Designing a minibinder against an actinomycete effector-binding domain

The site on this effector-binding domain-containing protein from Actinomycetes poses a mixed chemical problem. Aromatic and aliphatic side chains lie among charged groups, many of them acidic, so a binder must cover greasy surface without leaving polar atoms unpartnered. All structures and binding outcomes here are computed, and none has been checked by experiment.

Target sequence: MTRNDDVTFARETGRRLAAVHYEAQPEDIGPKAGDAFRRVAAHLARVGVPIAGPAVSVFEADEDAFHVTSGFVVDRDVEPGEGVEPFRLPEVEVATTTHIGPYQELDKAYDALGRGAAAAGRRVDDTGPMWEEYWSGPETPPAETRTVVFRPLTPRD

Starting binder: RRRRSISLRDLAFYLFHLHMQLRFGDPDAEVEIKDNDDDDSVTIIIRTKDGVSDRFNPAERVSFWGDYTFKQEIENGELKVTVTER

The two are predicted to dock like this:
Amino acid sequence: MTRNDDVTFARETGRRLAAVHYEAQPEDIGPKAGDAFRRVAAHLARVGVPIAGPAVSVFEADEDAFHVTSGFVVDRDVEPGEGVEPFRLPEVEVATTTHIGPYQELDKAYDALGRGAAAAGRRVDDTGPMWEEYWSGPETPPAETRTVVFRPLTPRD
Amino acid sequence: RRRRSISLRDLAFYLFHLHMQLRFGDPDAEVEIKDNDDDDSVTIIIRTKDGVSDRFNPAERVSFWGDYTFKQEIENGELKVTVTER
Repeated sequence: MTRNDDVTFARETGRRLAAVHYEAQPEDIGPKAGDAFRRVAAHLARVGVPIAGPAVSVFEADEDAFHVTSGFVVDRDVEPGEGVEPFRLPEVEVATTTHIGPYQELDKAYDALGRGAAAAGRRVDDTGPMWEEYWSGPETPPAETRTVVFRPLTPRD
Repeated sequence: RRRRSISLRDLAFYLFHLHMQLRFGDPDAEVEIKDNDDDDSVTIIIRTKDGVSDRFNPAERVSFWGDYTFKQEIENGELKVTVTER
């Protein structure tokens, strides 16, 4: 396959999300994530702000909790409500790649980002947030599921 | 909180993607996490209402997230995951 050859680099411009922030432990991450996406979608419908792109999750961790921001790309700042608020994706250089396959194989995509960055003389920023775009709905078979993954790069030199 | 055997980040990140695979919103899904003191491994057991489906299992018996190996086995409709440091 050409997955490792498809790592690209881009400057992210700070795209807008309507999103919910939540903290989780391993035992409760699934229900919280599902609830977050449902809450954002319901709120956007309520306030009349259309979804303008994929669903997104942004991941950060500290030693006490796993932090996630989940929502949808929008073209304007959403009126806050029900825990939903405006959020800006990081404005930063990224390594990015598209994964076609089951979510449980995404470890391969993240490994490819690290190798692709190194091959270009760069390094992914292990301290920064990373994020995923989900381009497939629940009806899509796992082998055809499309996910785009992003990791910030450390500054040049 | 068991920081020595597996990081909270990598365990939660793996489980996030497991739940994505299970199509979020299975209200009967249960997750049990056990630390195995004898070899610094962690065991995860997942039960779903109708048993763990083929959507989850067949192609990838082993995943590598961070510095950890996640070995996945299905037995009697339950998913058992053994997590060890690489």

The 86-residue binder meets the target mainly through its first helix and third strand. Substitutions always refer to the binder.

Trial 1 makes A12G+S63A. Helical A12 rests against the target's P26 and F66, while S63, in the third strand, grazes target Q104 and D107. The pair is predicted to strengthen binding and becomes the running best. Both new residues make only faint contact, but binder L15 now reaches target I29 and binder F16 reaches target F66. Losing a methyl may let the helix settle closer, though neither substitution is tested alone.

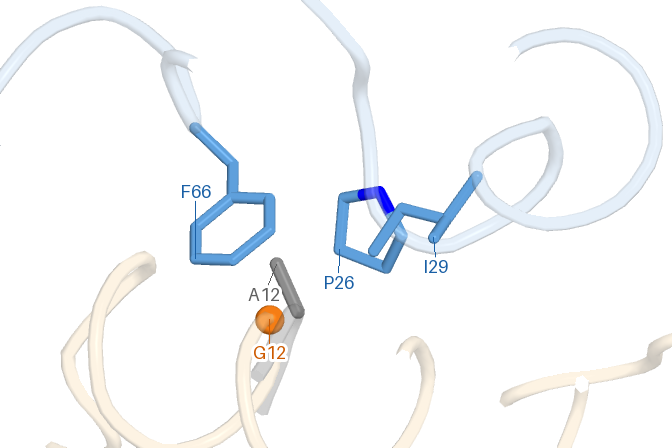
A12G near target P26, I29 and F66, with the old side chain gray, the new one orange and target residues blue. Only one of the repeated predictions is pictured each time, with dashes for its possible hydrogen bonds; the description keeps to bonds found in a majority of the models.

Trial 2 tries R9N+L15F in the helix. R9 hydrogen-bonds to the target's D126 backbone, close to the like-charged R151, and L15 lies against target P26 and I29. Predicted binding weakens sharply. N9 only skims the surface and F15 keeps P26 but loses I29, suggesting that arginine's reach, leucine's shape or both matter.

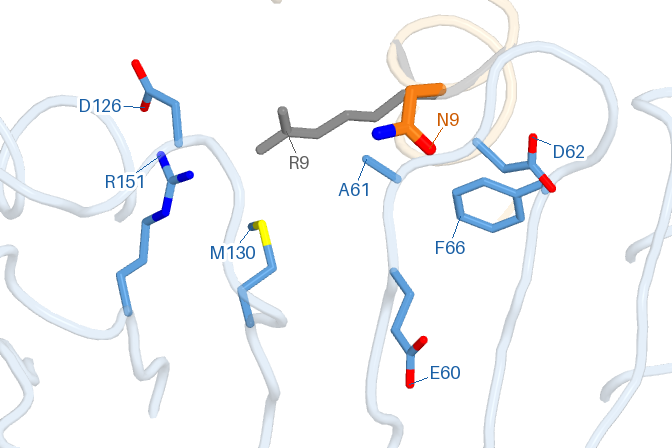
R9N among target E60, A61, D62, F66, D126, M130 and R151.

In trial 3, L8N+R61L, the helical leucine covers target P26, D64 and A65, and the strand arginine touches target Q104 and forms a salt bridge with E105. This is predicted to weaken binding greatly. The binder shifts, with N8 off the target and L61 just brushing target R38. Losing a hydrophobic contact and a charge pair together plausibly loosens it.

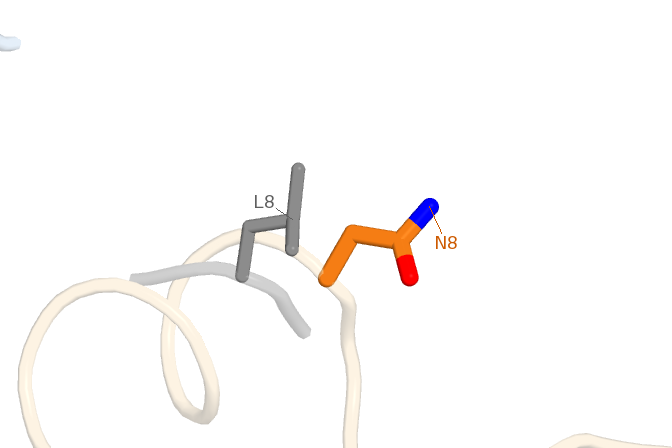
L8N, with the old binder overlaid on the new pose and no target residue near enough to draw.

Trial 4 combines F16V+Q21M+R23L+A63N. F16 nestles among target I29, A33, S57, F59 and F66, and Q21 hydrogen-bonds to the target's Y103 backbone. Loop residue R23 touches target P138, and A63 grazes target Q104 and D107. The variant is predicted to bind far more weakly and cannot be placed reliably. Shrinking the well-enclosed ring and removing the glutamine amide are both likely costs.

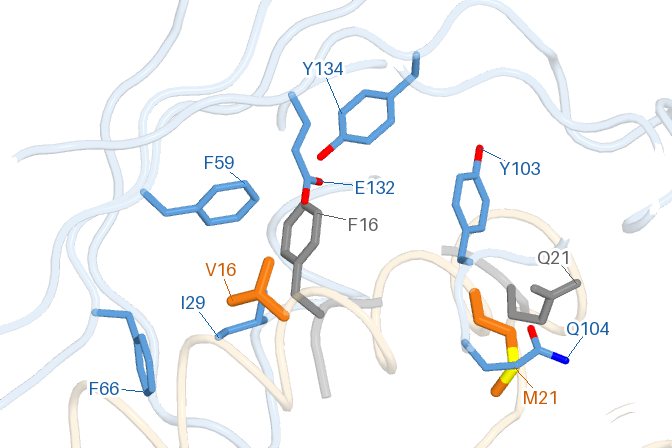
F16V and Q21M with target I29, F59, F66, Y103, Q104, E132 and Y134.

Trial 5, L8D+L15G, replaces the helix leucines that cover target P26, D64, A65 and I29. A large predicted loss of binding follows. D8 makes glancing contact with target Q25 and D64, and G15 hardly reaches I29. The patch probably loses its hydrophobic cover while gaining an acid beside an acidic loop.

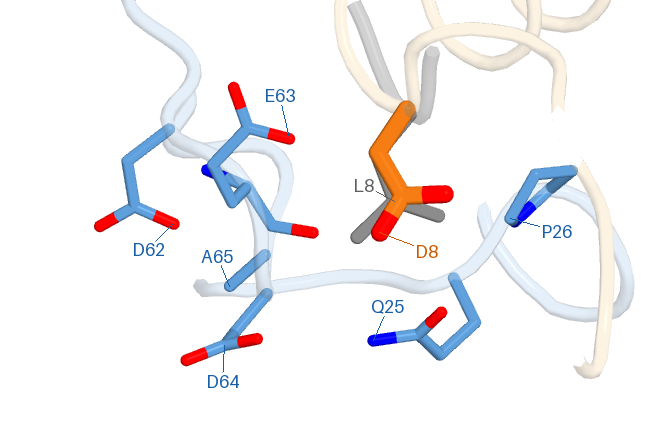
L8D beside target Q25, P26, D62, E63, D64 and A65.

Trial 6 introduces G12K+Q21Y+R61H+A63K. G12 and A63 touch the target only lightly, Q21 bonds to the target's Y103 backbone, and R61 pairs with target E105. The set is predicted to weaken binding severely, and the binder's position becomes uncertain. Lysine may not fit where glycine sat, but the replaced polar contacts could equally be responsible.

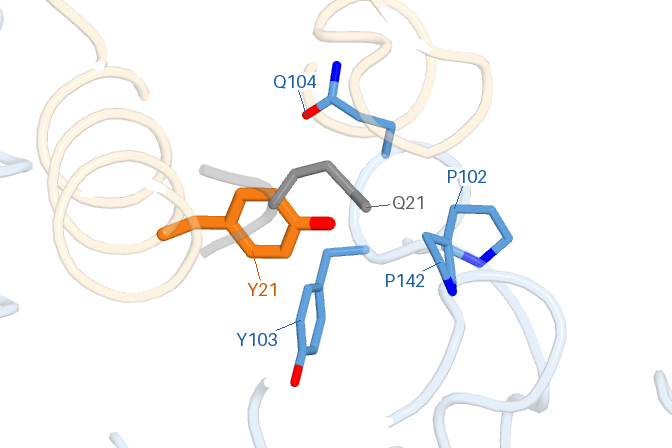
Q21Y, overlaid on the earlier design's pose, with target P102, Y103, Q104 and P142.

Trial 7 is L18H+Q72R. Helical L18 leans on target Q104 with a backbone hydrogen bond, and Q72, in the fourth strand, hydrogen-bonds to the same residue. Binding is predicted to be much weaker, with no dependable placement. Changing both neighbours may disturb the fit around Q104, although there are no new contacts to confirm this.

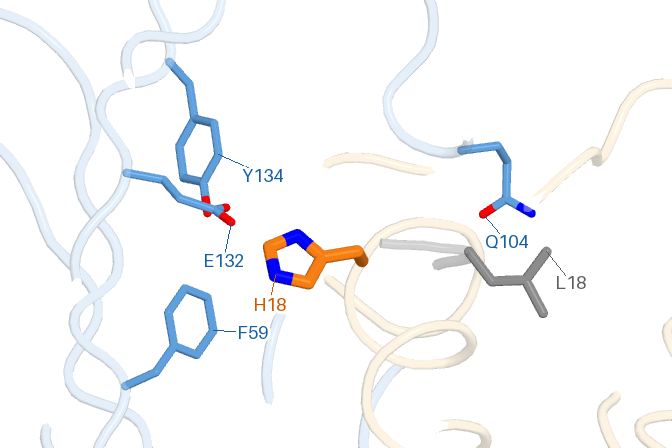
L18H, overlaid on the earlier design's pose, with target F59, Q104, E132 and Y134.

Trial 8 makes F24K+V62A. F24, in the loop after the helix, meets target F37, while strand residue V62 skims target K108. These are predicted to weaken binding heavily and leave the docking unresolved. Lysine is probably a poor partner for the aromatic ring, and a smaller residue at 62 might also unsettle the binder's sheet.

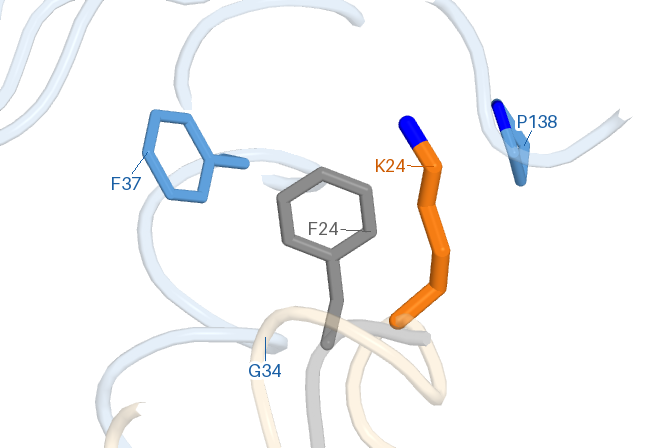
F24K, overlaid on the earlier design's pose, with target G34, F37 and P138.

Trial 9 tests R1M+F64T. The terminal arginine has no lasting target contact, and F64 hydrogen-bonds to target D107 through its backbone. The combination is predicted to strengthen binding and is carried forward. M1 stays free and T64 keeps the bond, while binder R3 and R9 gain salt bridges to target E27 and D126, respectively. Threonine suits strands and may steady this one, but the substituted residues' contacts do not explain the gain.

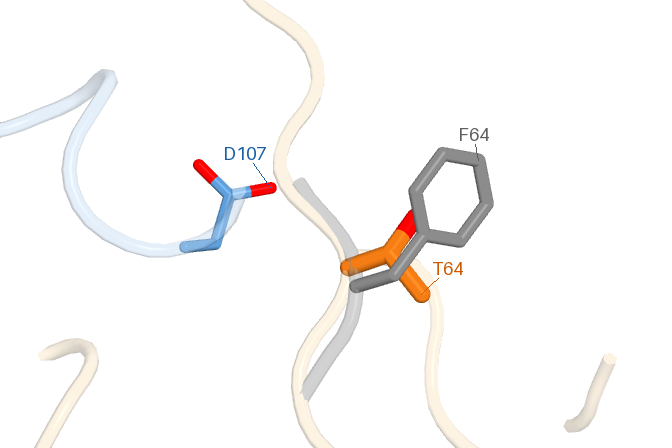
F64T next to target D107.

Trial 10 brings F13M+L18I+F56L+R61Y. Helical F13 sits against target F59, Y110 and M130, and L18 against target Q104. Loop residue F56 has no regular partner, and R61 touches target P102 and Q104 and pairs with E105. Predicted binding strengthens, making this the running best.

M13 adds target F66 to its contacts, while I18 and L56 brush Q104. Y61 gives up the salt bridge but lies along target E105, D107 and K108, hydrogen-bonding to D107. Binder Q21 and N57 gain hydrogen bonds with Q104, as binder Q72 loses its own and R9 loses its salt bridge. Methionine's flexibility and tyrosine's ring and hydroxyl are plausible contributors, though the credit cannot be divided.

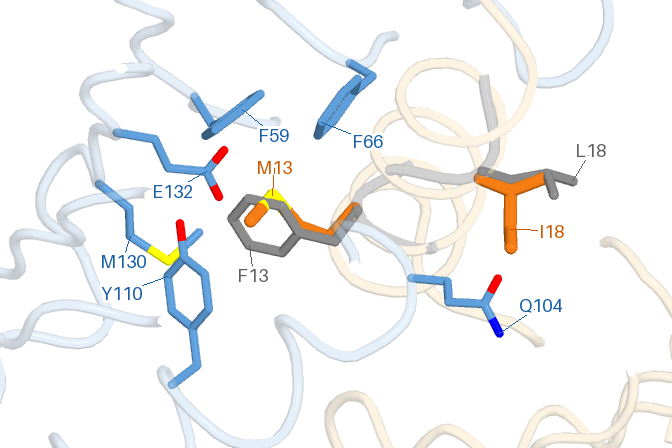
F13M and L18I with target F59, F66, Q104, Y110, M130 and E132.

Trial 11 tries R3K+L8R+M13L+T64Y. R3 pairs with target E27, L8 covers target P26, D64 and A65, M13 lies in the aromatic cluster, and T64 bonds to target D107. The changes are predicted to weaken binding. R8 keeps leucine's contacts and adds a backbone bond to target E63, and Y64 hydrogen-bonds to target D126 and R151. However, K3 loses E27, L13 loses F66 and the D107 bond at 64 disappears, which apparently outweighs the additions.

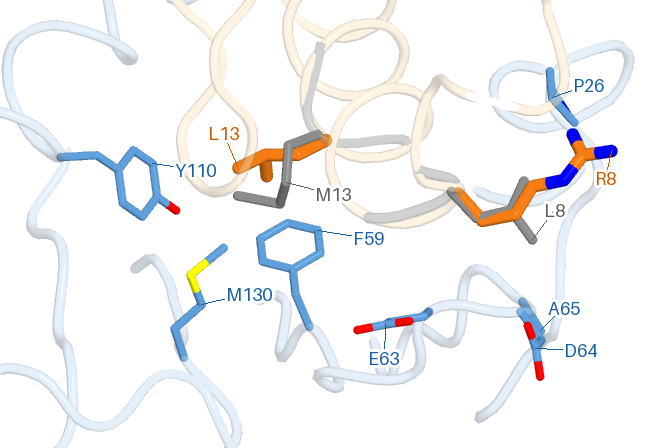
L8R and M13L with target P26, F59, E63, D64, A65, Y110 and M130.

In trial 12, L11M+A29G, the helical leucine touches target P26 and the loop alanine grazes target P31. Predicted binding is essentially unchanged, and the running best stays. M11 keeps P26 while G29 drifts out of contact, suggesting that a similar nonpolar side chain serves at 11 and that the methyl at 29 adds little.

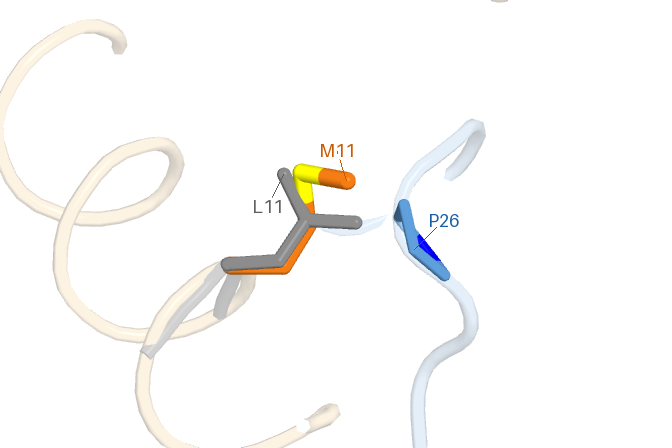
L11M against target P26.

Trial 13 combines R9Y+Q21L+T64D+W65F. R9 bonds to the target's D126 backbone, Q21 to its Y103 and Q104 backbone, and T64 to its D107. Strand residue W65 lies across target L106, D107 and Y110. This is predicted to weaken binding drastically, and no trustworthy complex emerges. Lost side-chain hydrogen bonds, a smaller ring and an acid near D107 could each contribute.

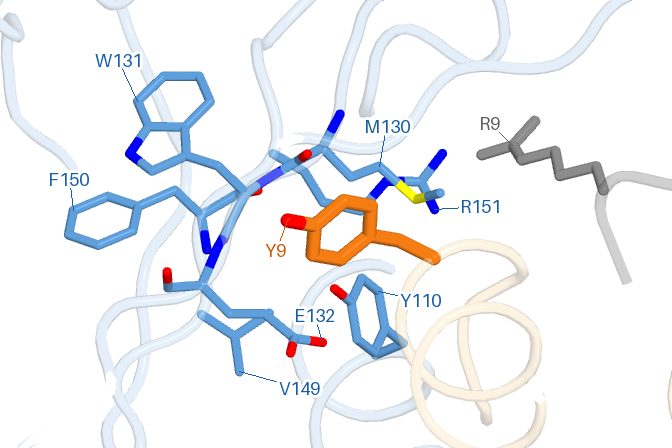
R9Y, overlaid on the earlier design's pose, with target Y110, M130, W131, E132, V149, F150 and R151.

Trial 14 makes R9Q+L11M+H17F+A63Y. R9 reaches target D126 and M130, L11 touches target P26, and A63 skims target D107. Helical H17 rests on target L106 and hydrogen-bonds to E132. The prediction is far weaker binding. Q9 touches only target A61, M11 keeps P26, and Y63 meets target Q104. F17 adds target Y103 but cannot hydrogen-bond to E132. Since L11M was tolerated earlier, the lost bonds at 9 and 17 are likelier causes.

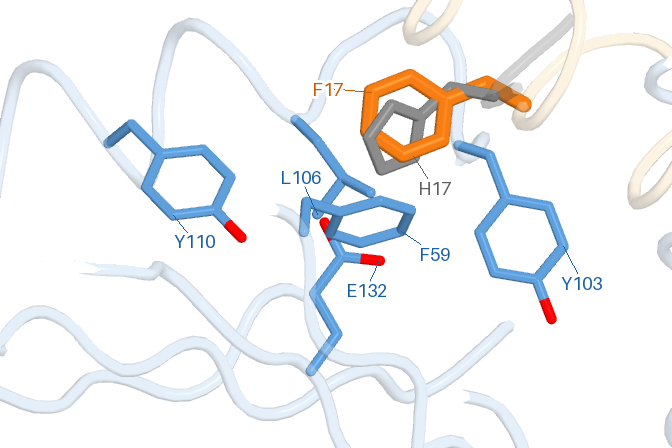
H17F among target F59, Y103, L106, Y110 and E132.

Trial 15 is L11E+P58I. L11 contacts target P26, while loop residue P58 touches target E105 and makes a backbone hydrogen bond to Q104. The pair is predicted to weaken binding substantially, leaving the binding mode undetermined. Glutamate probably suits the nonpolar contact less than leucine or methionine, and removing proline may relax the loop.

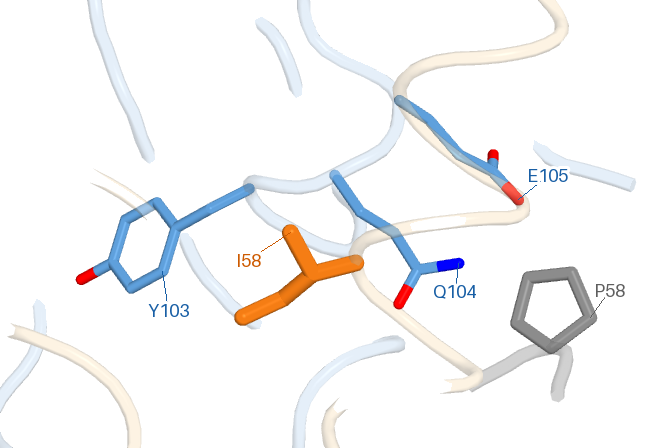
P58I, overlaid on the earlier design's pose, with target Y103, Q104 and E105.

The best design overall comes from trial 10 and carries R1M+A12G+F13M+L18I+F56L+R61Y+S63A+F64T. It is predicted to bind far more strongly than the start, with a confidently modelled interface.

Final binder: MRRRSISLRDLGMYLFHIHMQLRFGDPDAEVEIKDNDDDDSVTIIIRTKDGVSDRLNPAEYVATWGDYTFKQEIENGELKVTVTER

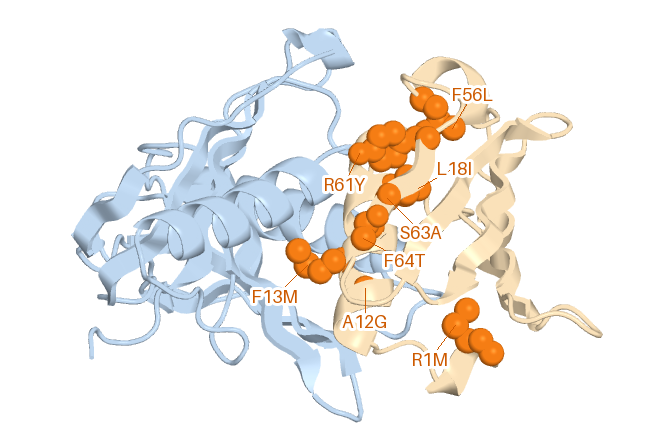
The final complex, with the target pale blue, the binder pale orange and side chains that differ from the start as orange spheres.

Although every trial changes several residues, the predictions favor a consistent pattern. The binder's helix supplies nonpolar cover: leucines at 8 and 15 and leucine or methionine at 11 around target P26, glycine at 12, and M13 and F16 against the target's F59 cluster. Binder F24 meets target F37, and binder W65 covers target L106 and Y110.

Around that core, the predictions favor binder R3 for target E27, R9 for the D126 backbone, H17 for E132, Q21 for the Y103 and Q104 backbone, and Y61 for D107. The backbone of binder N57 and P58 holds target Q104, and that of T64 holds D107. They disfavor designs that put acids or small polar groups on the hydrophobic face, add bulk at 12 or 63, or trade these hydrogen-bonding side chains for greasy ones.